The most distinctive feature of this site is an aspartate in a target loop, a fixed negative charge close to a greasy patch of valines, a methionine and a leucine. It belongs to a Peroxiredoxin family protein from Pseudomonadota. The binder was an antibody Fv, whose heavy chain (HC) and light chain (LC) were mutated in steps, each starting from the best design so far, the current lead. Both the complexes and the verdicts on binding came from computer modelling, and nothing was measured.

Target sequence: MSSKPLYVMLCSGEHEKIQLAAMVASVAAVSDRPVEVFVTMNAVLAFERGKSPAERYQGGHFHEMFKTQNVPDAIELFGQGKMLGEMKMWVCSMVLDLKHWDHDKHLTEDLFDGPMGLAKFLADSEGGELITI

Starting design, HC then LC: VH: EVQLQESGPSLVKPSQTLSLTCSVTGDSITSRLRSWIRKFPGNKLEYMGYISNDGKTTYHPSLKSRISITRDTSKNQYYLQLNSVTTEDTATYYCARGNFKYWGQGTSVTVSS VL: DIVLTQSPATLSVTPGDSVSLSCRASQSVFGLLHWYQQKSHESPRLLIKYASALESGIPSRFSGSGSGTDFTLSINSVETEDFGMYFCQQFPTMKFTFGGGTKLEIK

A model of the two together, with the target as the first chain:
């Protein structure tokens, strides 16, 4: 049995919170640890298609520092984690319904594996470690 | 367990195309990013490029005009083509998976007349 | 592009010695740096992930440290099977840059 799966519930739209989630998920995935990320609430808005790093985040004390210090962007880190390791990215189906969005039209291209309900995500997470950011 | 194995010619003439195959067992080549790396005489490693799990490619800028990485998912193989080779392309060529934990054993290629 | 500079180029030691190998990045890599060993006639082997996390199956005499731009691989009490090449690699920008390597050889 390899590493215990990691389940990340990503709720915050703040730049440093999303940045931390991306770092945690990509580091774990690249280390051959299975990772599943559930993007919900405010965090979904950061993944809207067409938004630049300057536009996608909802504040955060580190926002300006990340922009000026050549820090790898969180969306790119999530993408790298999926390409380099075992990572699944899910978006909350309730938020999609509220926004009248399709994940394959309105969210970051080629990042999400599909919509996911909270009940299923929690059930899947019983076999691993669950964190909320 | 994941295994990668390089195969192809050991000698290629200048100006020809170097073609190598990486055969993969133990997982699907679409599960992770697949890379080609080479080691020159003098023990320098150069990352050459990759094919991602969705089939998109990215190449080292110095090689971009003459490198091609492709795959055949039905055979679970991916390939390197390097056009217009010179003696400076003499190296040991490796295929590797995603996080570079799994490497092939390497195949030595000499470019000479 | 991020350049990784390893020093020294060659390090000659006697088994039992403790050694440190340096890797310096031209800009911060935010701790996203790996170390590899390559013995003669073998493929590279991953030793250290993310500057300091030991890969499963690697002896505890290996350790890694550093942050920002300056990273160190340490070998406590070198054994005869440790001789060979050591490479650092940065990881987060999909450019996968390798350092020039350090050769660890018997004195």
């Amino acid at each position: 049995m390899s590493s215990k799966p990691l389940y990340v519930m990503l709720c915050s739209g703040e730049h440093e919170k999303i940045q931390l989630a991306a770092m945690v998920a990509s580091v774990a995935a690249v280390s051959d640890r299975p990772v599943e990320v559930f993007v919900t609430m405010n965090a979904v808005l950061a993944f809207e298609r067409g938004k630049s790093p300057a536009e996608r985040y909802q504040g955060g004390h580190f926002h300006e520092m990340f922009k000026t210090q050549n820090v790898p962007d969180a969306i790119e880190l999530f993408g790298q984690g999926k390409m380099l390791g075992e990572m699944k990215m899910w978006v909350c189906s309730m938020v999609l319904d509220l926004k009248h969005w399709d994940h394959d039209k309105h969210l970051t291209e080629d990042l999400f594996d599909g919509p996911m309900g909270l009940a299923k995500f929690l059930a899947d997470s019983e076999g691993g470690e669950l964190i909320t950011i | 367990e994941v295994q990668l194995q390089e195969s192809g010619p050991s000698l290629v003439k200048p100006s020809q195309t170097l073609s190598l195959t990486c055969s993969v067992t133990g997982d699907s080549i679409t599960s992770r990013l697949r890379s080609w790396i080479r080691k020159f005489p003098g023990n320098k490693l150069e990352y050459m490029g990759y094919i991602s799990n969705d089939g998109k490619t990215t190449y080292h800028p110095s090689l971009k005009s003459r490198i091609s990485i492709t795959r055949d998912t039905s055979k679970n193989q991916y390939y390197l083509q390097l056009n217009s080779v010179t003696t400076e392309d003499t190296a040991t060529y490796y295929c590797a998976r995603g996080n570079f934990k799994y490497w092939g054993q390497g195949t030595s290629v000499t470019v000479s007349s | 592009d991020i350049v990784l500079t390893q020093s020294p180029a060659t390090l000659s030691v006697t088994p039992g010695d403790s050694v440190s190998l340096s890797c310096r990045a031209s800009q911060s890599v935010f701790g996203l740096l790996h170390w590899y060993q390559q013995k003669s006639h073998e493929s590279p082997r991953l030793l250290i992930k993310y500057a300091s996390a030991l890969e499963s199956g690697i002896p505890s005499r290996f350790s890694g440290s550093g942050s920002g731009t300056d990273f160190t691989l340490s070998i406590n009490s070198v054994e005869t099977e440790d001789f060979g090449m050591y490479f650092c690699q940065q990881f987060p920008t999909m450019k996968f840059t390798f350092g020039g390597g350090t050769k660890l050889e018997i004195k």

Residues are numbered sequentially along each chain. The aspartate is target Asp32, and in the starting model HC Arg97 and HC Lys101 both formed salt bridges with it. HC Leu33 covered target Met83 and Leu84, LC Tyr50 lay against target Val27 and Val30, and LC Phe30 sat over target Asn70, Val71 and Pro72.

### Step 1: HC Asn53 and LC Tyr50

Aspartic acid in place of HC Asn53 (CDR-H2) and aspartic acid in place of LC Tyr50 (CDR-L2) made the design less likely to bind, by the model. The starting design stayed the current lead. Asn53 had touched target Lys82 only lightly, whereas Tyr50 had rested on target Val27 and Val30. Neither aspartate was placed with confidence. A small charged side chain is probably a poor substitute for an aromatic ring against valines, though the pair was not separated.

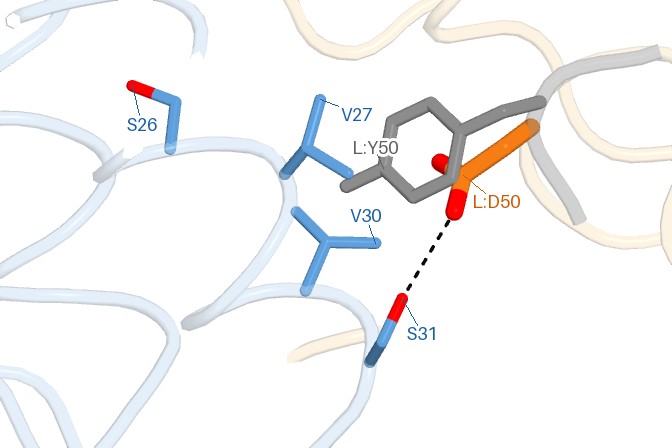
Aspartic acid (orange) in place of LC Tyr50 (gray), with target Ser26, Val27, Val30 and Ser31 in blue. These views use one predicted model apiece and draw its polar contacts as dashes; the text counts only contacts that most of the models share.

### Step 2: HC Asp54 and LC Thr93

With asparagine in place of HC Asp54 (CDR-H2) and arginine in place of LC Thr93 (CDR-L3), the design became much more likely to bind, by the model, and both mutations were carried forward. Asp54 had sat near target Asp110, like charge facing like; Asn54 kept only a light touch there. Thr93 had merely brushed target Gln80, while Arg93 hydrogen-bonded to the side chain and backbone of target Asn70 and lay along target Glu76. The backbone hydrogen bond from LC Pro92 to Gln80 was lost. Relief of repulsion and new polar contacts may both have helped, in shares that cannot be told apart.

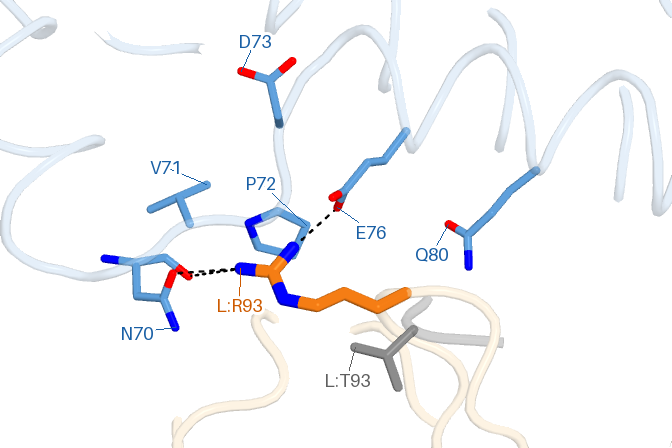
Arginine in place of LC Thr93, with target Asn70, Val71, Pro72, Asp73, Glu76 and Gln80.

### Step 3: LC His34 and LC Met94

Valine in place of LC His34 (CDR-L1) and tyrosine in place of LC Met94 (CDR-L3) left the design less likely to bind, by the model, so the current lead was kept. His34 had made slight contact with target Val30, and Met94 had covered target Gln80 and Met83. Neither replacement held a steady contact. The lost cover over Met83 is the likelier cause, since His34 had contributed little.

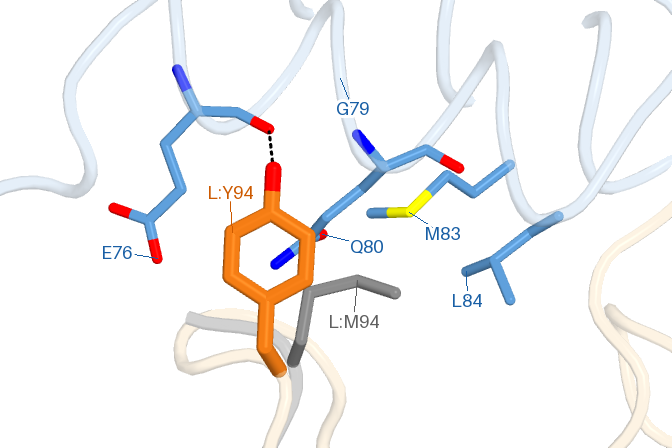
Tyrosine in place of LC Met94, with target Glu76, Gly79, Gln80, Met83 and Leu84.

### Step 4: HC Leu33 and LC Phe30

Glutamic acid in place of HC Leu33 (CDR-H1) and asparagine in place of LC Phe30 (CDR-L1) gave a design much less likely to bind, by the model. The current lead was unchanged. Leu33 had joined target Met83 through a backbone-to-backbone hydrogen bond and covered its side chain; Phe30 had lain over target Asn70, Val71 and Pro72. The model could not place either new residue reliably. Both mutations put polar groups where nonpolar ones had met a largely nonpolar surface, a probable reason for the drop.

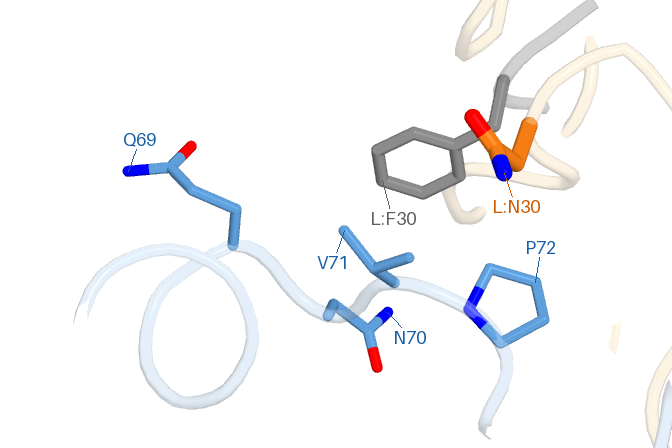
Asparagine in place of LC Phe30, with target Gln69, Asn70, Val71 and Pro72.

### Step 5: HC Tyr50

Leucine in place of HC Tyr50 (CDR-H2), tried alone, made binding much less likely, by the model, and was not kept. Tyr50 had rested against target Met83, and Leu50 found no steady contact with the target. Because nothing else changed, the loss belongs to this position. Leucine is also nonpolar, so the tyrosine's larger, aromatic side chain seems to have mattered.

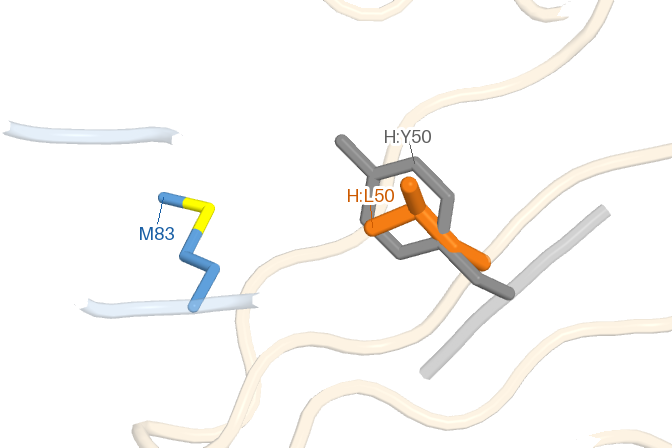
Leucine in place of HC Tyr50, with target Met83.

### Step 6: HC Asn54, HC Lys101 and LC Arg93

Aspartic acid in place of HC Asn54, arginine in place of HC Lys101 (CDR-H3) and asparagine in place of LC Arg93 together produced a design much less likely to bind, by the model. The current lead stood. Asn54 had touched target Asp110 lightly, Lys101 had formed a salt bridge with target Asp32, and Arg93 had bonded to Asn70 and lain along Glu76. None of the new residues was placed with confidence. The returning negative charge near Asp110 may have hurt, but the contacts do not show which mutation weighed most.

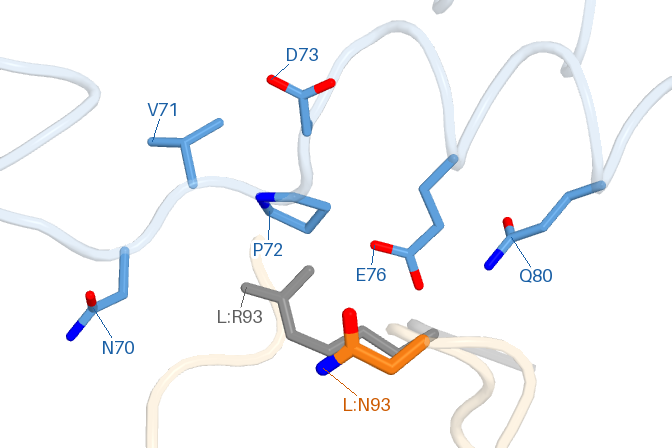
Asparagine in place of LC Arg93, with target Asn70, Val71, Pro72, Asp73, Glu76 and Gln80.

### Step 7: HC Gly98, LC Leu32 and LC Tyr50

Leucine in place of HC Gly98 (CDR-H3), isoleucine in place of LC Leu32 (CDR-L1) and valine in place of LC Tyr50 were modelled together, and the design was much less likely to bind, by the model. None was carried forward. Gly98 had lightly touched target Met83 and Leu84, Leu32 had rested on target Pro72, and Tyr50 had again covered Val27 and Val30. The new residues had no reliable placement. Valine is nonpolar but much smaller than tyrosine, so lost coverage is one plausible reason.

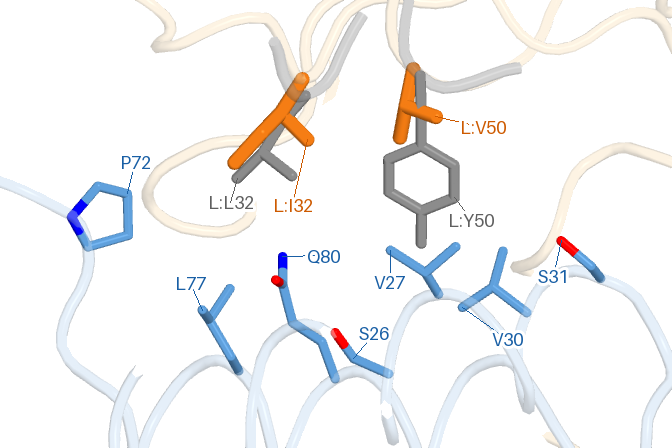
Valine in place of LC Tyr50 and isoleucine in place of LC Leu32, laid onto the earlier design's pose, with target Ser26, Val27, Val30, Ser31, Pro72, Leu77 and Gln80.

### Step 8: LC Leu32

Glutamine in place of LC Leu32 was a single mutation, and it made the design more likely to bind, by the model. It became part of the current lead. Leu32 had lain against Pro72; Gln32 instead hydrogen-bonded to target Gln80. Nearby, LC Phe91 came to rest on Gln80 and LC Met94 on Leu84, while LC Phe30 lost its contact with Asn70. A polar side chain probably suited the polar Gln80 better than leucine did.

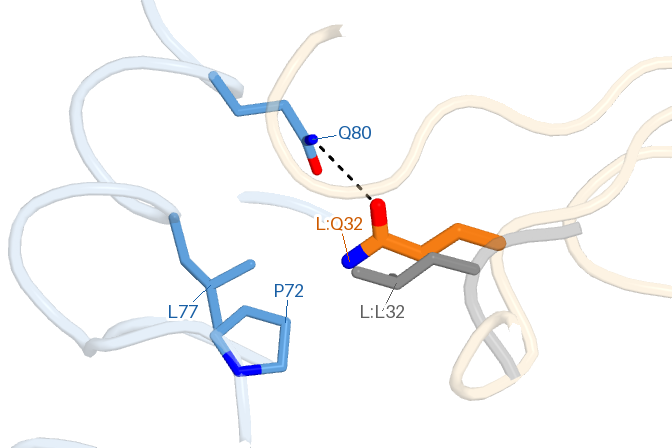
Glutamine in place of LC Leu32, with target Pro72, Leu77 and Gln80.

### Step 9: HC Ser31, LC Phe30 and LC Arg93

Arginine in place of HC Ser31 (CDR-H1), threonine in place of LC Phe30 and leucine in place of LC Arg93 made the design much less likely to bind, by the model, leaving the current lead in place. Arg31 gained a salt bridge with target Glu86 where Ser31 had had no steady contact, and HC Arg97 formed one with Asp32. Against that, Thr30 kept Pro72 but not Val71, and Leu93 lost the hydrogen bonds to Asn70 and the salt bridge with Glu76. Leucine cannot replace arginine's polar bonds, which may outweigh the gains.

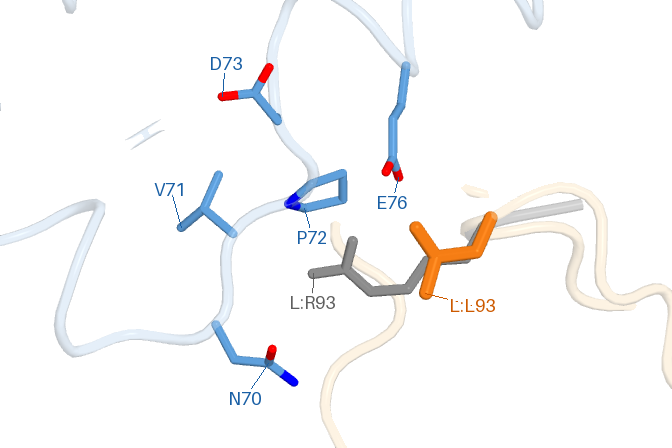
Leucine in place of LC Arg93, with target Asn70, Val71, Pro72, Asp73 and Glu76.

### Step 10: HC Leu33, LC Lys49 and LC Tyr50

Proline in place of HC Leu33, valine in place of LC Lys49 (framework) and threonine in place of LC Tyr50 yielded a design much less likely to bind, by the model; all were dropped. Pro33 still touched Met83 but lost the backbone-to-backbone hydrogen bond. Val49 kept only a trace of Lys49's contact with target Ser31, and Thr50 lost the valines. The Asp32 salt bridge moved from HC Lys101 to HC Arg32 and Arg97, and the hydrogen bonds of HC Asn54 to Asp110 and LC Gln32 to Gln80 disappeared. Proline's limited backbone hydrogen bonding offers a partial explanation.

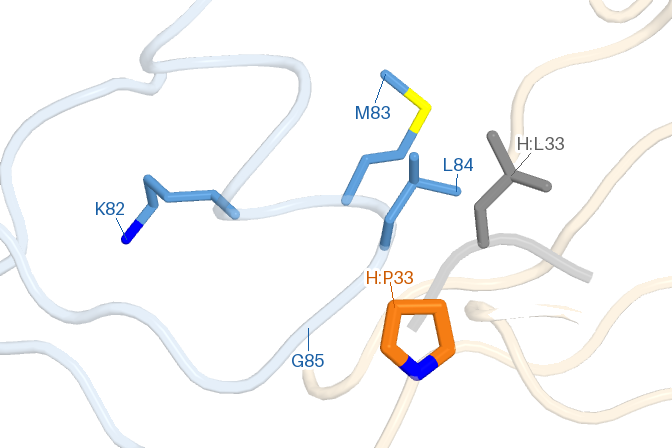
Proline in place of HC Leu33, with target Lys82, Met83, Leu84 and Gly85.

### Step 11: HC Ser31 and HC Gly98

Asparagine in place of HC Ser31 and arginine in place of HC Gly98 made binding less likely, by the model, and the current lead remained. Asn31 only grazed Lys82, while Arg98 lay against Leu84, a larger contact than glycine's. However, the backbone-to-backbone hydrogen bond between HC Asn99 and Leu84 was lost. That loss may explain the result, with arginine's bulk a possible cause.

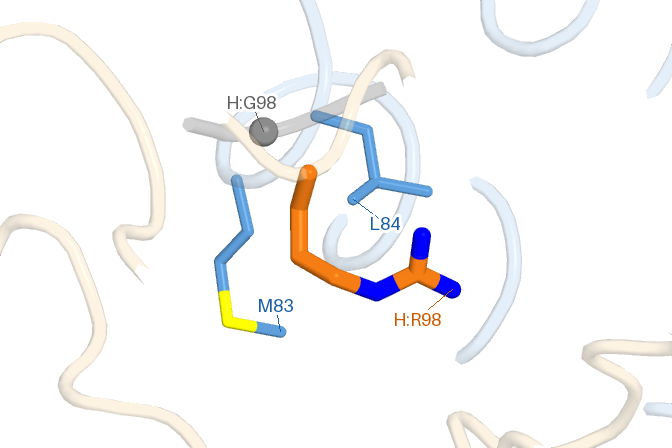
Arginine in place of HC Gly98, with target Met83 and Leu84.

### Step 12: HC Ser31, LC Arg93 and LC Phe96

Threonine in place of HC Ser31, glycine in place of LC Arg93 and leucine in place of LC Phe96 (CDR-L3) left the design much less likely to bind, by the model. The current lead did not change. Thr31 added a faint touch on Lys82. Gly93 formed a backbone hydrogen bond to Glu76 but lost every side-chain bond of Arg93, and Leu96 no longer reached Leu84, although LC Phe91 now did. Glycine has no side chain to bond with Asn70 or Glu76, a likely part of the loss.

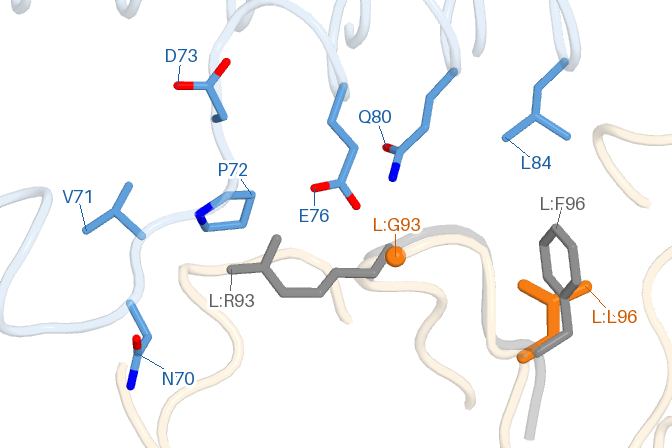
Glycine in place of LC Arg93 and leucine in place of LC Phe96, with target Asn70, Val71, Pro72, Asp73, Glu76, Gln80 and Leu84.

### Step 13: LC Phe30, LC Phe91 and LC Arg93

Tryptophan in place of LC Phe30, leucine in place of LC Phe91 (CDR-L3) and histidine in place of LC Arg93 made the design more likely to bind, by the model, and all were carried forward. Trp30 kept Val71 and Pro72 and added target Gln69. Leu91 kept its backbone hydrogen bond to Gln80 but not the side-chain contact. His93 still bonded to the Asn70 backbone, and both its side chain and its backbone bonded to Glu76. Gln32's bond to Gln80 and Met94's contact with Leu84 were lost. Trp30's larger aromatic surface may have helped, but no mutation was isolated.

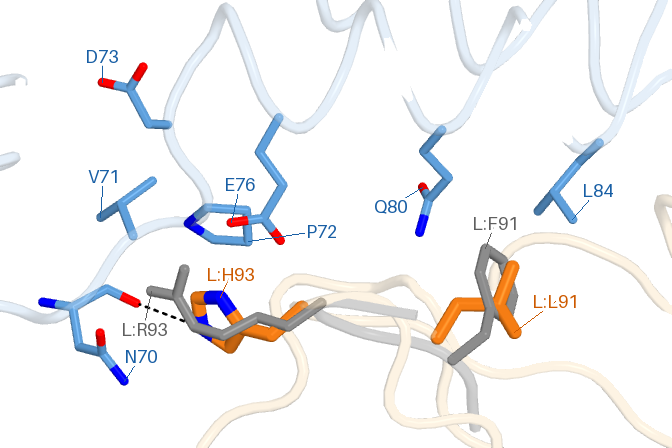
Histidine in place of LC Arg93 and leucine in place of LC Phe91, with target Asn70, Val71, Pro72, Asp73, Glu76, Gln80 and Leu84.

### Step 14: HC Arg32

Isoleucine in place of HC Arg32 (CDR-H1) left the design about as likely to bind, by the model, and was not adopted. Arg32 had rested on target Gly85 and Glu86; Ile32 shifted to Leu84 and Gly85. HC Asn53 lost its hydrogen bond to the Lys82 backbone, and HC Asn99 its contact with Leu84. New nonpolar contact with Leu84 may have offset these losses.

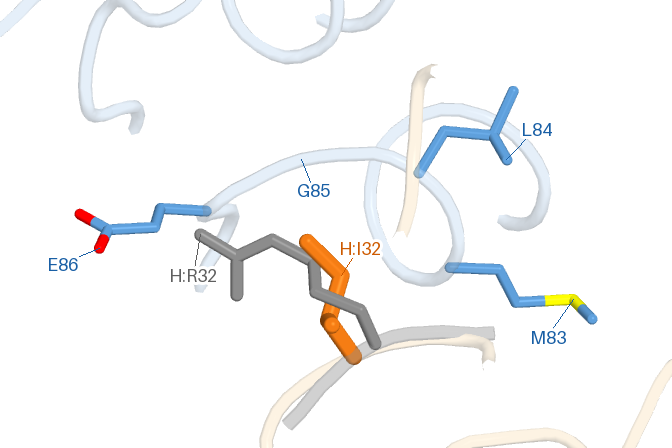
Isoleucine in place of HC Arg32, with target Met83, Leu84, Gly85 and Glu86.

### Step 15: HC Gly98, LC Tyr50 and LC Phe96

Tyrosine in place of HC Gly98, serine in place of LC Tyr50 and aspartic acid in place of LC Phe96 made the design much less likely to bind, by the model, and none was kept. Gly98 had touched Met83 and Leu84 lightly, Tyr50 had covered Val27 and Val30, and Phe96 had rested on Leu84. No new residue was confidently placed. Serine and aspartic acid are small and polar, a probable mismatch for those nonpolar neighbours.

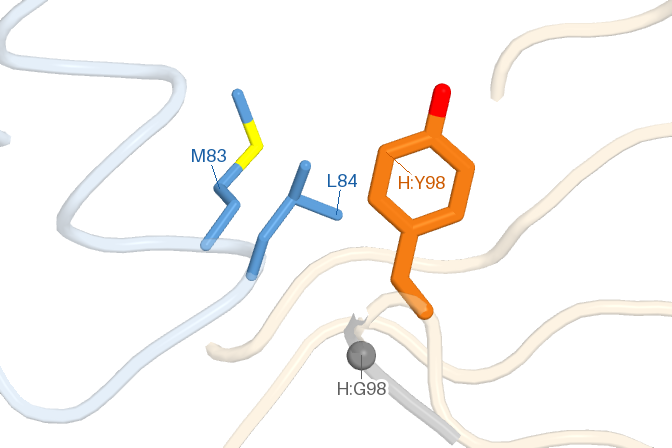
Tyrosine in place of HC Gly98, laid onto the earlier design's pose, with target Met83 and Leu84.

### The final design

The lead set in step 13 was the best overall, and by the model much more likely to bind than the starting design. It carried HC Asn54 and LC Trp30, Gln32, Leu91 and His93.

Final design, HC then LC: VH: EVQLQESGPSLVKPSQTLSLTCSVTGDSITSRLRSWIRKFPGNKLEYMGYISNNGKTTYHPSLKSRISITRDTSKNQYYLQLNSVTTEDTATYYCARGNFKYWGQGTSVTVSS VL: DIVLTQSPATLSVTPGDSVSLSCRASQSVWGQLHWYQQKSHESPRLLIKYASALESGIPSRFSGSGSGTDFTLSINSVETEDFGMYFCQQLPHMKFTFGGGTKLEIK

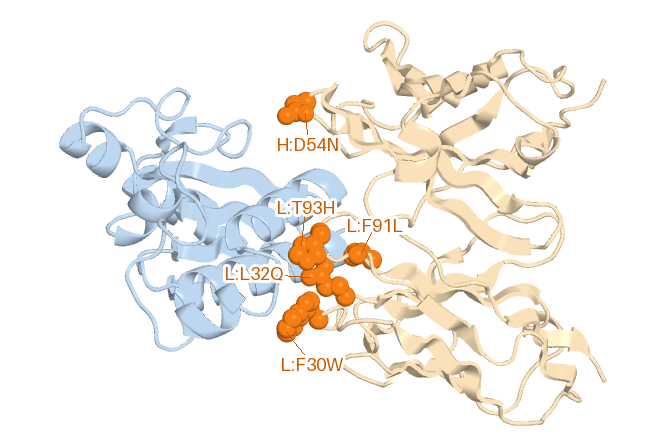
The whole final complex, target pale blue and binder pale orange, with side chains that differ from the start as orange spheres.

### What this target wants from a binder

The predictions favored a nonpolar and aromatic centre with polar contacts around it. The firmest lesson was HC Tyr50, whose replacement by leucine alone was costly. LC Tyr50 against Val27 and Val30 looked similarly valuable, since aspartic acid, valine, threonine and serine all accompanied losses, though always alongside other mutations. With the same doubt, the predictions favored leucine at HC 33 over glutamic acid or proline, phenylalanine at LC 96 over leucine or aspartic acid, and a large aromatic residue at LC 30 over asparagine or threonine.

Near Asn70 and Glu76, LC 93 seemed to need a side chain able to hydrogen-bond: arginine and histidine appeared in improved designs, while asparagine, leucine and glycine appeared in poorer ones. Asparagine's failure suggests that polarity alone is not enough. Glutamine at LC 32 was favored on its own evidence, even though its bond to Gln80 was later lost.

Around the acidic residues, the predictions favored HC Lys101 facing Asp32 and HC Lys56 facing Asp110, although Lys56 was never varied and Lys101 only in company. An acidic residue at HC 54, near Asp110, is best avoided. HC Gly98 is best left small, as leucine, arginine and tyrosine all coincided with losses. HC 32 appeared tolerant, with arginine and isoleucine nearly equal.